Scientist: What surface does this nanobody cover on its target, the DUF2750 domain-containing protein from Gammaproteobacteria?

The target sequence is MSKLTSDIQANLELFVAETQQSKLVWGMRNEEGWLSCDSTEFENSEVMPFWSSKEDAQTHNVEEWSDFEVLEIPLDIFVEDWLLTLAEDGVLVGTNWNSQLEGKELEPSDLAKMYLD

The starting nanobody is QVQLVESGGGSVQAGGSLRLSCAASGVTLHISRMGWFRQAPGKQREFVAAINLITGRTYYADSVKGRFTITRDNAKNTMYLQMDSLKPEDTAVYYCNAEAFLGGGYSVDYWGQGTQVTVSS

Here is the predicted structure of the unmutated complex.
């Protein structure tokens, strides 16, 4: 059962905790690439959402996102390589967006710091 | 272990078009960037175009902007370079390149064998 709620800060904390336990991050990809969206918080900004469980990512594999596949990313590669690449390209990270597509949009460096503490 | 195989090179008159392909095989999920470099006789290899496979962003050398387009087909693990409005100075061996993350902040580059492009005036 999904643990995601309307408490988007708690969902972010869950993202860090679950990925540290499983050593996996989950994203969505289709033939055109990994899922990205326009930011709701920052004008002219792109955000890429990720989830800490396969089930929670699969909740969004419907409607306009039905052609995406849910894929695992090793945590060490995500934190050490993906977050750097996203930062270089000015792309924000979405963490554990709930079924209403509510959730945090973070600078990649801010997310990376949460794995150091 | 990633293998890159280029194809699509050949000869064309100035103003013509060619489409290069680079098929990647092996352990490809960790490939983060793919691109094209070229080397004309007696010159250093130079950057042509790249695509970041995570963000989808594309990058072009100034000399090819507006004429070349890099795209990808993730289902086939294949990258394409559409080359339009070709000029004699585009004549070179074109090499496919891929960068793969190894973890721990390290990466490795893979290179294809190259494909010849010749543009006649």
């Amino acid at each position: 059962m999904s643990k995601l709620t309307s408490d988007i800060q708690a969902n972010l904390e869950l993202f860090v905790a679950e990925t540290q336990q499983s050593k996996l991050v989950w994203g969505m990809r289709n033939e055109e690439g990994w899922l990205s969206c326009d930011s709701t918080e920052f004008e002219n900004s792109e955000v890429m959402p990720f989830w800490s469980s396969k089930e929670d990512a699969q909740t969004h594999n419907v409607e306009e996102w039905s052609d995406f596949e849910v894929l695992e990313i090793p945590l060490d590669i995500f934190v050490e390589d993906w977050l750097l690449t996203l930062a270089e390209d000015g792309v924000l990270v979405g963490t554990n967006w709930n079924s209403q597509l509510e959730g945090k949009e973070l600078e990649p460096s801010d997310l990376a710091k949460m794995y150091l503490d | 272990q990633v293998q890159l195989v280029e194809s699509g090179g050949g000869s064309v008159q100035a103003g013509g078009s060619l489409r290069l392909s680079c098929a990647a095989s092996g352990v490809t999920l960790h490939i983060s960037r793919m691109g094209w470099f070229r080397q004309a006789p007696g010159k250093q290899r130079e950057f042509v175009a790249a695509i970041n496979l995570i963000t989808g962003r594309t990058y072009y050398a100034d000399s090819v902007k507006g004429r070349f387009t890099i795209t990808r087909d993730n289902a086939k693990n294949t990258m394409y370079l559409q080359m339009d409005s070709l000029k004699p100075e585009d004549t070179a061996v074109y090499y496919c390149n891929a960068e793969a993350f190894l973890g721990g902040g390290y990466s490795v580059d893979y290179w294809g064998q190259g494909t010849q492009v010749t543009v006649s005036s």

Colleague: It covers an acidic helical stretch of the target, from D76 to D89, with hydrophobic I77 and W82 among the charges, plus neighbouring strands and the loop from E31 to W34. Numbering runs sequentially along each chain, not by an antibody scheme. All structures and effects here come from computation rather than experiment.

Scientist: What does F101→I in the binder's CDR3 do to affinity?

Colleague: It is predicted to reduce it. F101 rests against the target's I77 and D81, and with isoleucine no reliable pose emerges. The smaller, branched side chain probably cannot replace the ring's flat surface. The starting design stays the incumbent, our best so far.

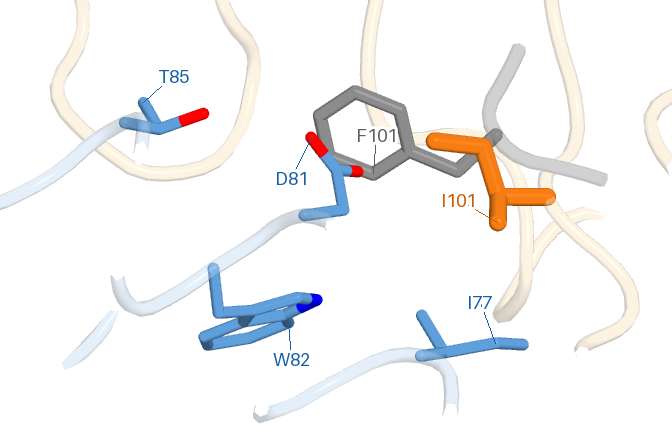
F101→I near target I77, D81, W82 and T85, with the old side chain gray, the new one orange and target residues blue. Only one of the repeated predictions is pictured each time, with dashes for its possible hydrogen bonds; some don't hold up in repeat predictions, and the text doesn't count them.

Scientist: Would you rate G103→D as positive, negative or null for affinity?

Colleague: Negative, most likely. This CDR3 glycine only grazes the target's D76, I77, E80 and D81, and the mutant has no dependable pose. A carboxylate among those acids would plausibly be repelled, so glycine stays.

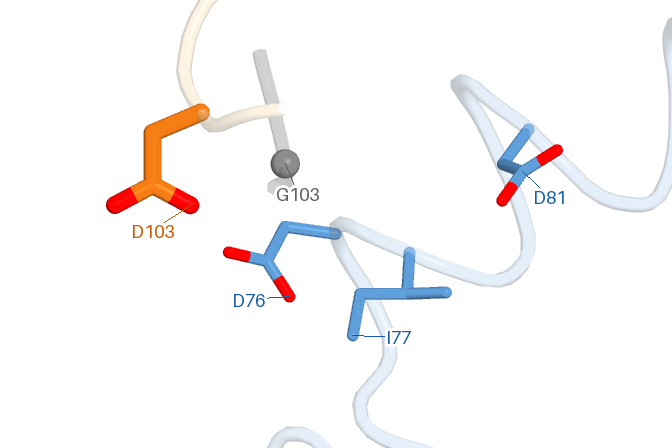
G103→D near target D76, I77 and D81.

Scientist: If I introduce L29→I in CDR1, does binding go down?

Colleague: No, it is predicted to hold steady. Leucine brushes the target's R29 and E72, while isoleucine leans on its W34. Elsewhere, binder R57 loses its salt bridge to target E46. With no net gain, the edit is dropped.

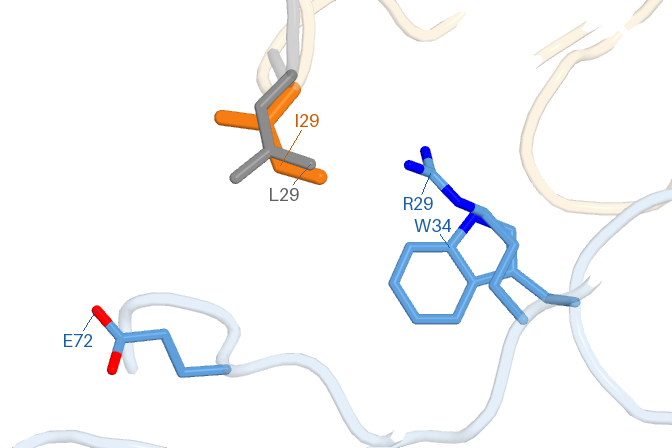
Binder L29→I near target R29, W34 and E72.

Scientist: Does Y59→F in CDR2 improve binding, or is it a liability?

Colleague: Neither; the prediction is neutral. Removing the hydroxyl removes a hydrogen bond to target D89. The R57 bridge to target E46 also goes, while binder F101 gains contact with target E80. That hydroxyl seems dispensable, but the incumbent stands.

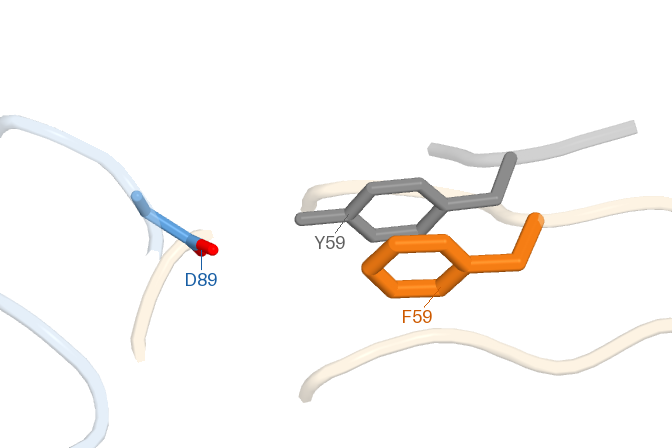
Y59→F near target D89.

Scientist: Does R57→E strengthen the binder's hold?

Colleague: No, predicted binding gets weaker. This CDR2 arginine pairs with the target's E46 and lies against its D89; glutamate yields no trustworthy pose. Earlier mutants lose that bridge harmlessly, so the likelier problem is placing negative charge between acids. We keep arginine.

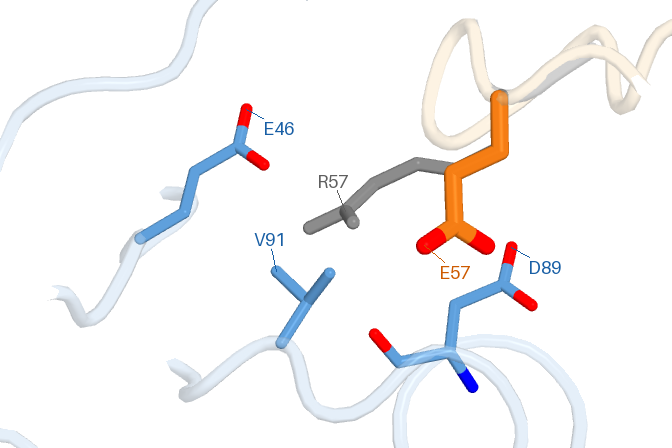
R57→E, laid onto the earlier design's pose, near target E46, D89 and V91.

Scientist: What does R33→L in CDR1 do to affinity?

Colleague: It leaves predicted affinity about the same. The salt bridge to target E88 disappears, and leucine finds no lasting partner. Binder N52 loses its hydrogen bond to target D89, while R57 switches its bridge from target E46 to D89, perhaps compensating. The incumbent is unchanged.

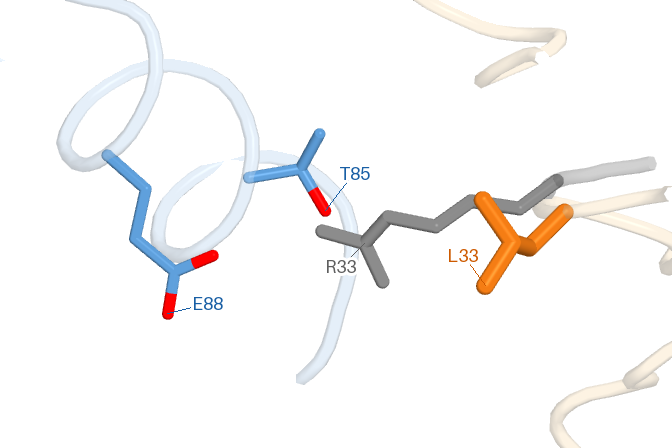
R33→L near target T85 and E88.

Scientist: How would you rate Y106→S in CDR3?

Colleague: Null, most likely. Tyrosine only skims target D81, and serine makes no persistent contact. The ring apparently contributes little, but removing it gains nothing, so it stays.

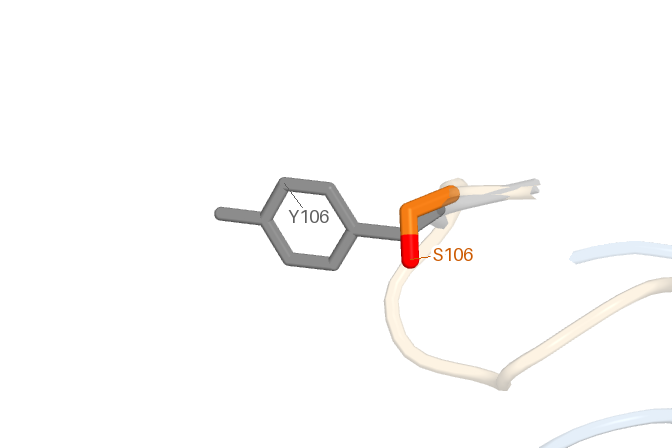
Y106→S, with no target residue close enough to draw.

Scientist: If I introduce G56→R in CDR2, does binding drop?

Colleague: No, predicted binding goes up. Glycine has no stable contact, whereas arginine hydrogen-bonds to the backbone of target E32 and W34 and lies against E32 and G33. Binder N52 also gains a hydrogen bond to target T85, and framework N74 one to the E32 backbone. The long, positive side chain seems to anchor this acidic loop. This mutant becomes the incumbent.

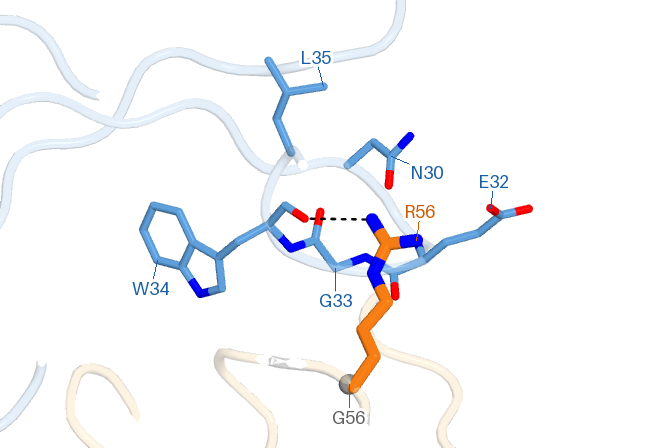
G56→R near target N30, E32, G33, W34 and L35.

Scientist: Is H30→F in CDR1 an improvement or a liability?

Colleague: Neither, by prediction. Histidine sits against the target's P74 and I77. Phenylalanine keeps only P74, and binder F101 loses I77 too. Extra hydrophobicity appears to buy nothing here, so histidine remains.

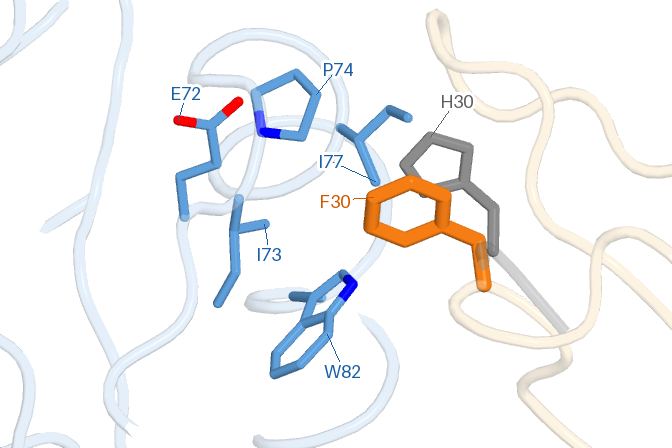
H30→F near target E72, I73, P74, I77 and W82.

Scientist: Does F101→W strengthen the grip?

Colleague: No, binding is expected to weaken. In the incumbent, F101 nestles against target I77, D81 and W82, but tryptophan gives no convincing pose. Since isoleucine also fares worse, the site seems to select for phenylalanine's size and shape, and we keep it.

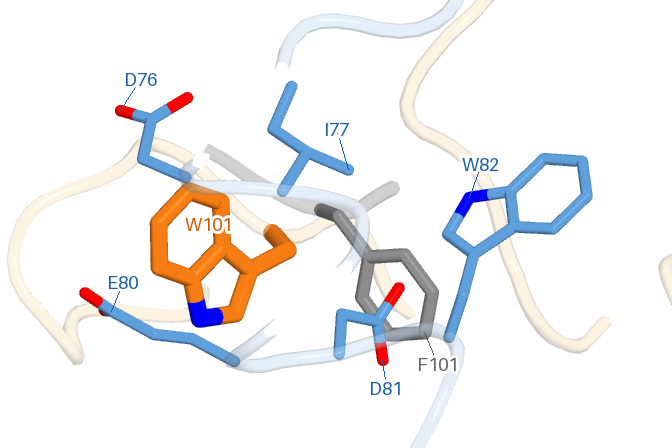
F101→W near target D76, I77, E80, D81 and W82.

Scientist: What does I31→V in CDR1 do to affinity?

Colleague: It raises predicted affinity. Neither side chain touches the target consistently. Binder R33 gains a salt bridge to target D89, while N74 stops packing against target E31, and F101 against I77 and W82. These contacts don't clearly explain the gain, though the loop may settle differently. Valine joins R56 in the incumbent.

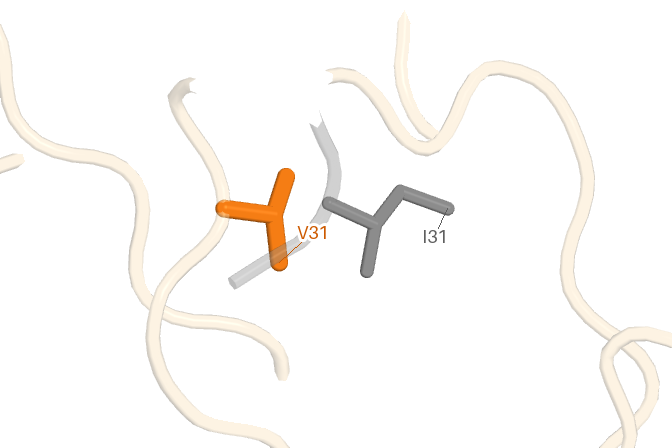
I31→V, with no target residue close enough to draw.

Scientist: Is N52→S in CDR2 positive, negative or null?

Colleague: Positive, most likely. Asparagine hydrogen-bonds to the target's T85 and D89, which serine hardly reaches. Binder R33 loses its D89 bridge, while R56 gains packing against target E32, and F101 against E80. The cause is unclear, but asparagine's bonds are evidently not essential. Serine is carried forward.

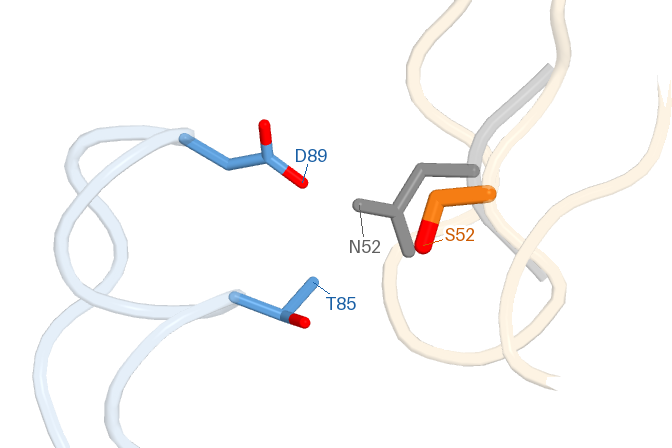
N52→S near target T85 and D89.

Scientist: If I then introduce S52→H, does binding go down?

Colleague: No, it is predicted to rise again. Where serine makes only glancing contact, histidine presses against target T85, E88 and D89 and hydrogen-bonds to D89. Binder I54 also gains target M48. As both serine and histidine outdo asparagine, size alone cannot be the explanation; the ring probably combines good packing with a well-placed polar group. This is the new incumbent.

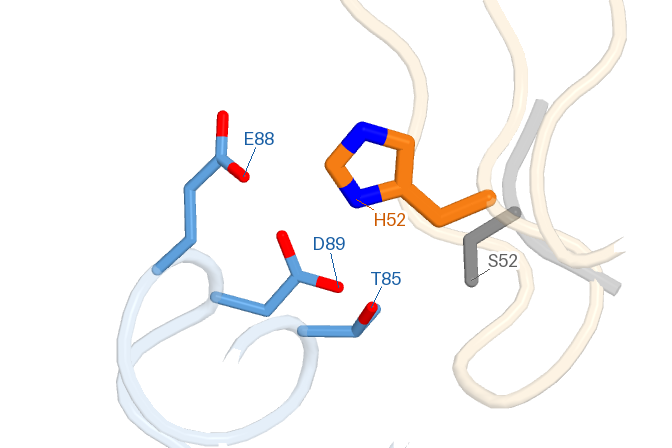
S52→H near target T85, E88 and D89.

Scientist: Does T55→Y in CDR2 help binding or hurt it?

Colleague: It's a severe liability in the predictions. Threonine tucks against target D89 and hydrogen-bonds to it, whereas the mutant has no credible pose. Tyrosine is probably too bulky for that space, so threonine stays.

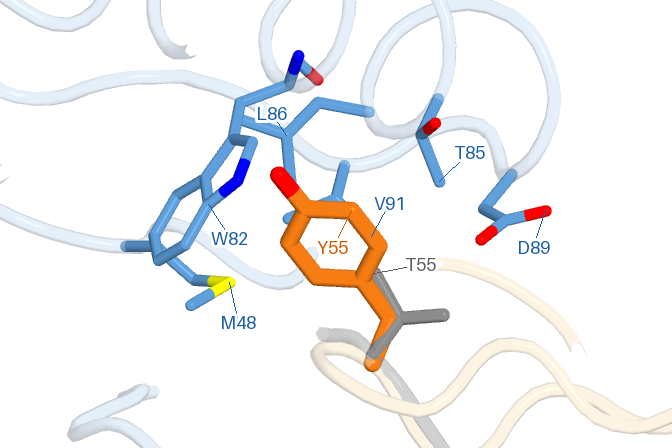
T55→Y, laid onto the earlier design's pose, near target M48, W82, T85, L86, D89 and V91.

Scientist: Does H30→N tighten the hold?

Colleague: No, modelled binding stays roughly where it was. Asparagine rests on target I77 just as histidine does. Together with the phenylalanine result, that suggests a tolerant position. The incumbent stands.

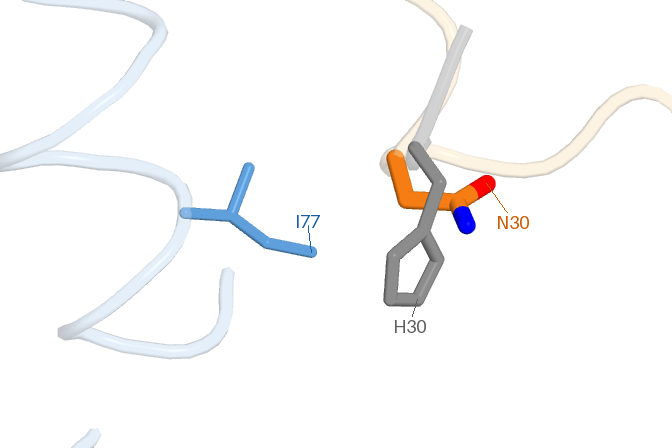
H30→N near target I77.

Scientist: What does R33→W do to affinity?

Colleague: It reduces predicted affinity sharply. Arginine hydrogen-bonds to target T85 and bridges to E88; with tryptophan, no reliable pose is found. Leucine is tolerated in the starting design, so rigid bulk is a likelier culprit than lost charge, although the surroundings now differ. Arginine stays.

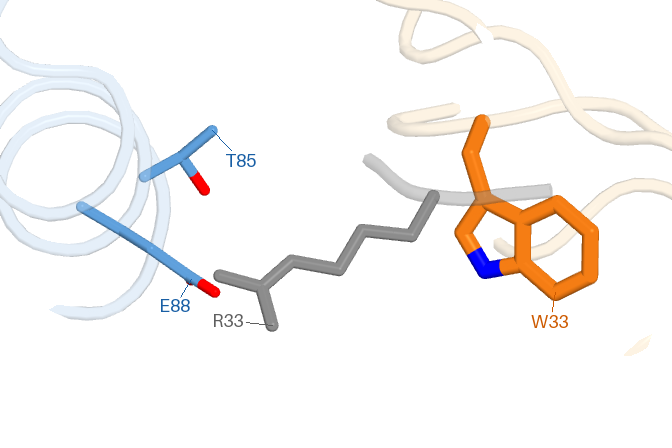
R33→W near target T85 and E88.

Scientist: How would you rate L29→I on the present incumbent?

Colleague: Null again, most likely. Leucine now lies against the target's W34 and W82, and isoleucine does the same. Binder R56 gains a salt bridge to target E32, and the G105 backbone a hydrogen bond to E80, without a clear benefit. Either aliphatic side chain seems to suit those rings, and leucine is retained.

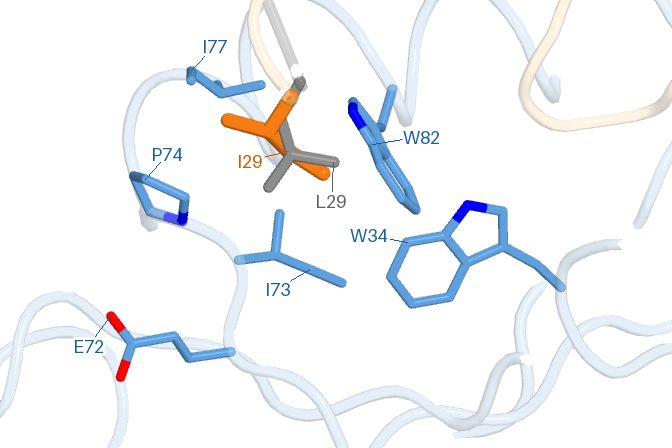
L29→I near target W34, E72, I73, P74, I77 and W82.

Scientist: If I introduce G104→K in CDR3, does binding fall?

Colleague: No, it is expected to hold steady. Glycine's backbone hydrogen-bonds to target E80, and lysine's does likewise. The added charge forms no salt bridge, and the edit isn't kept.

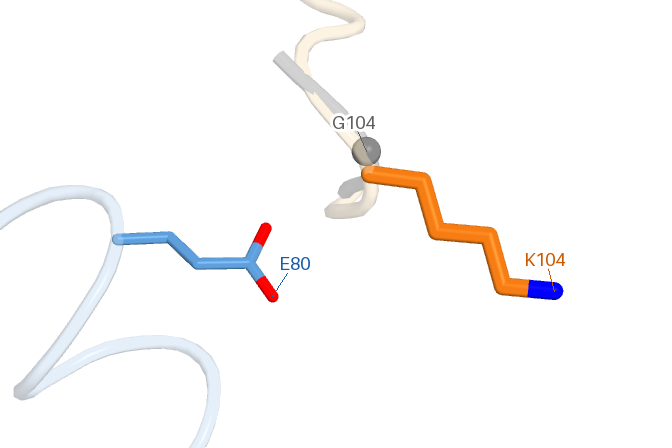
G104→K near target E80.

Scientist: Is G104→N an improvement or a liability?

Colleague: Neither; it's computed to be neutral. The same backbone bond to target E80 persists, which probably explains why the side chain matters so little. Glycine stays.

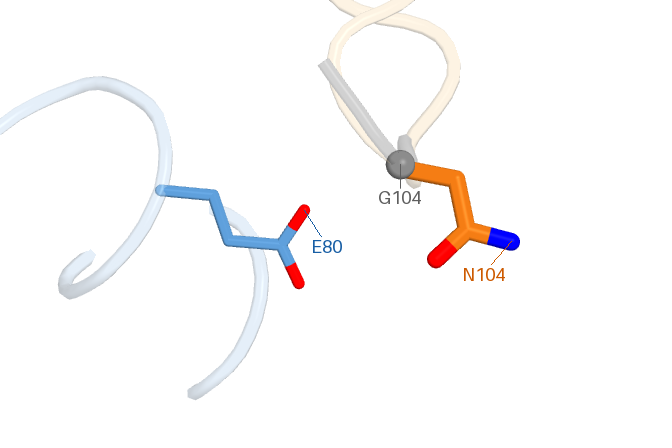
G104→N near target E80.

Scientist: Which design comes out best overall?

Colleague: The one carrying I31→V/N52→H/G56→R, with histidine reached by way of serine. It is predicted to bind far better than the start, with a confidently modelled interface.

Its sequence is QVQLVESGGGSVQAGGSLRLSCAASGVTLHVSRMGWFRQAPGKQREFVAAIHLITRRTYYADSVKGRFTITRDNAKNTMYLQMDSLKPEDTAVYYCNAEAFLGGGYSVDYWGQGTQVTVSS

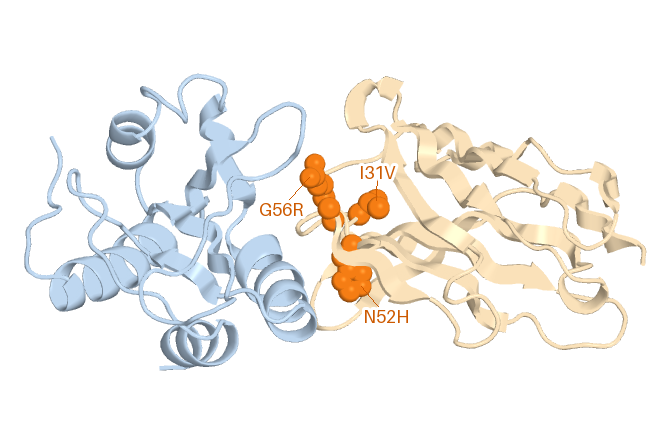
The final complex, with the target pale blue, the binder pale orange and side chains that differ from the start as orange spheres.

Scientist: So what does this target want from a binder?

Colleague: The predictions favor hydrogen-bond donors and positive charge facing its acids, supported by closely fitted packing. CDR2 carries much of the interface. Binder H52, T55, R57 and Y59 converge on target D89, R57 also pairs with E46, and I54 covers M48, W82 and T85. Binder R56 and N74 hold the backbone of the target loop around E32.

In CDR1, the predictions favor an aliphatic residue at 29 against the target's tryptophans and valine at 31, while S32 and R33 meet target D81, T85 and E88. In CDR3, they favor phenylalanine at 101 against target I77, E80 and D81, with the backbone at 104 bonding to E80.

Binder positions 30, 59, 104 and 106 tolerate the replacements tried. What the predictions disfavor is negative charge at 57 or 103, large aromatics at 33 or 55, and exchanging F101 for either isoleucine or tryptophan.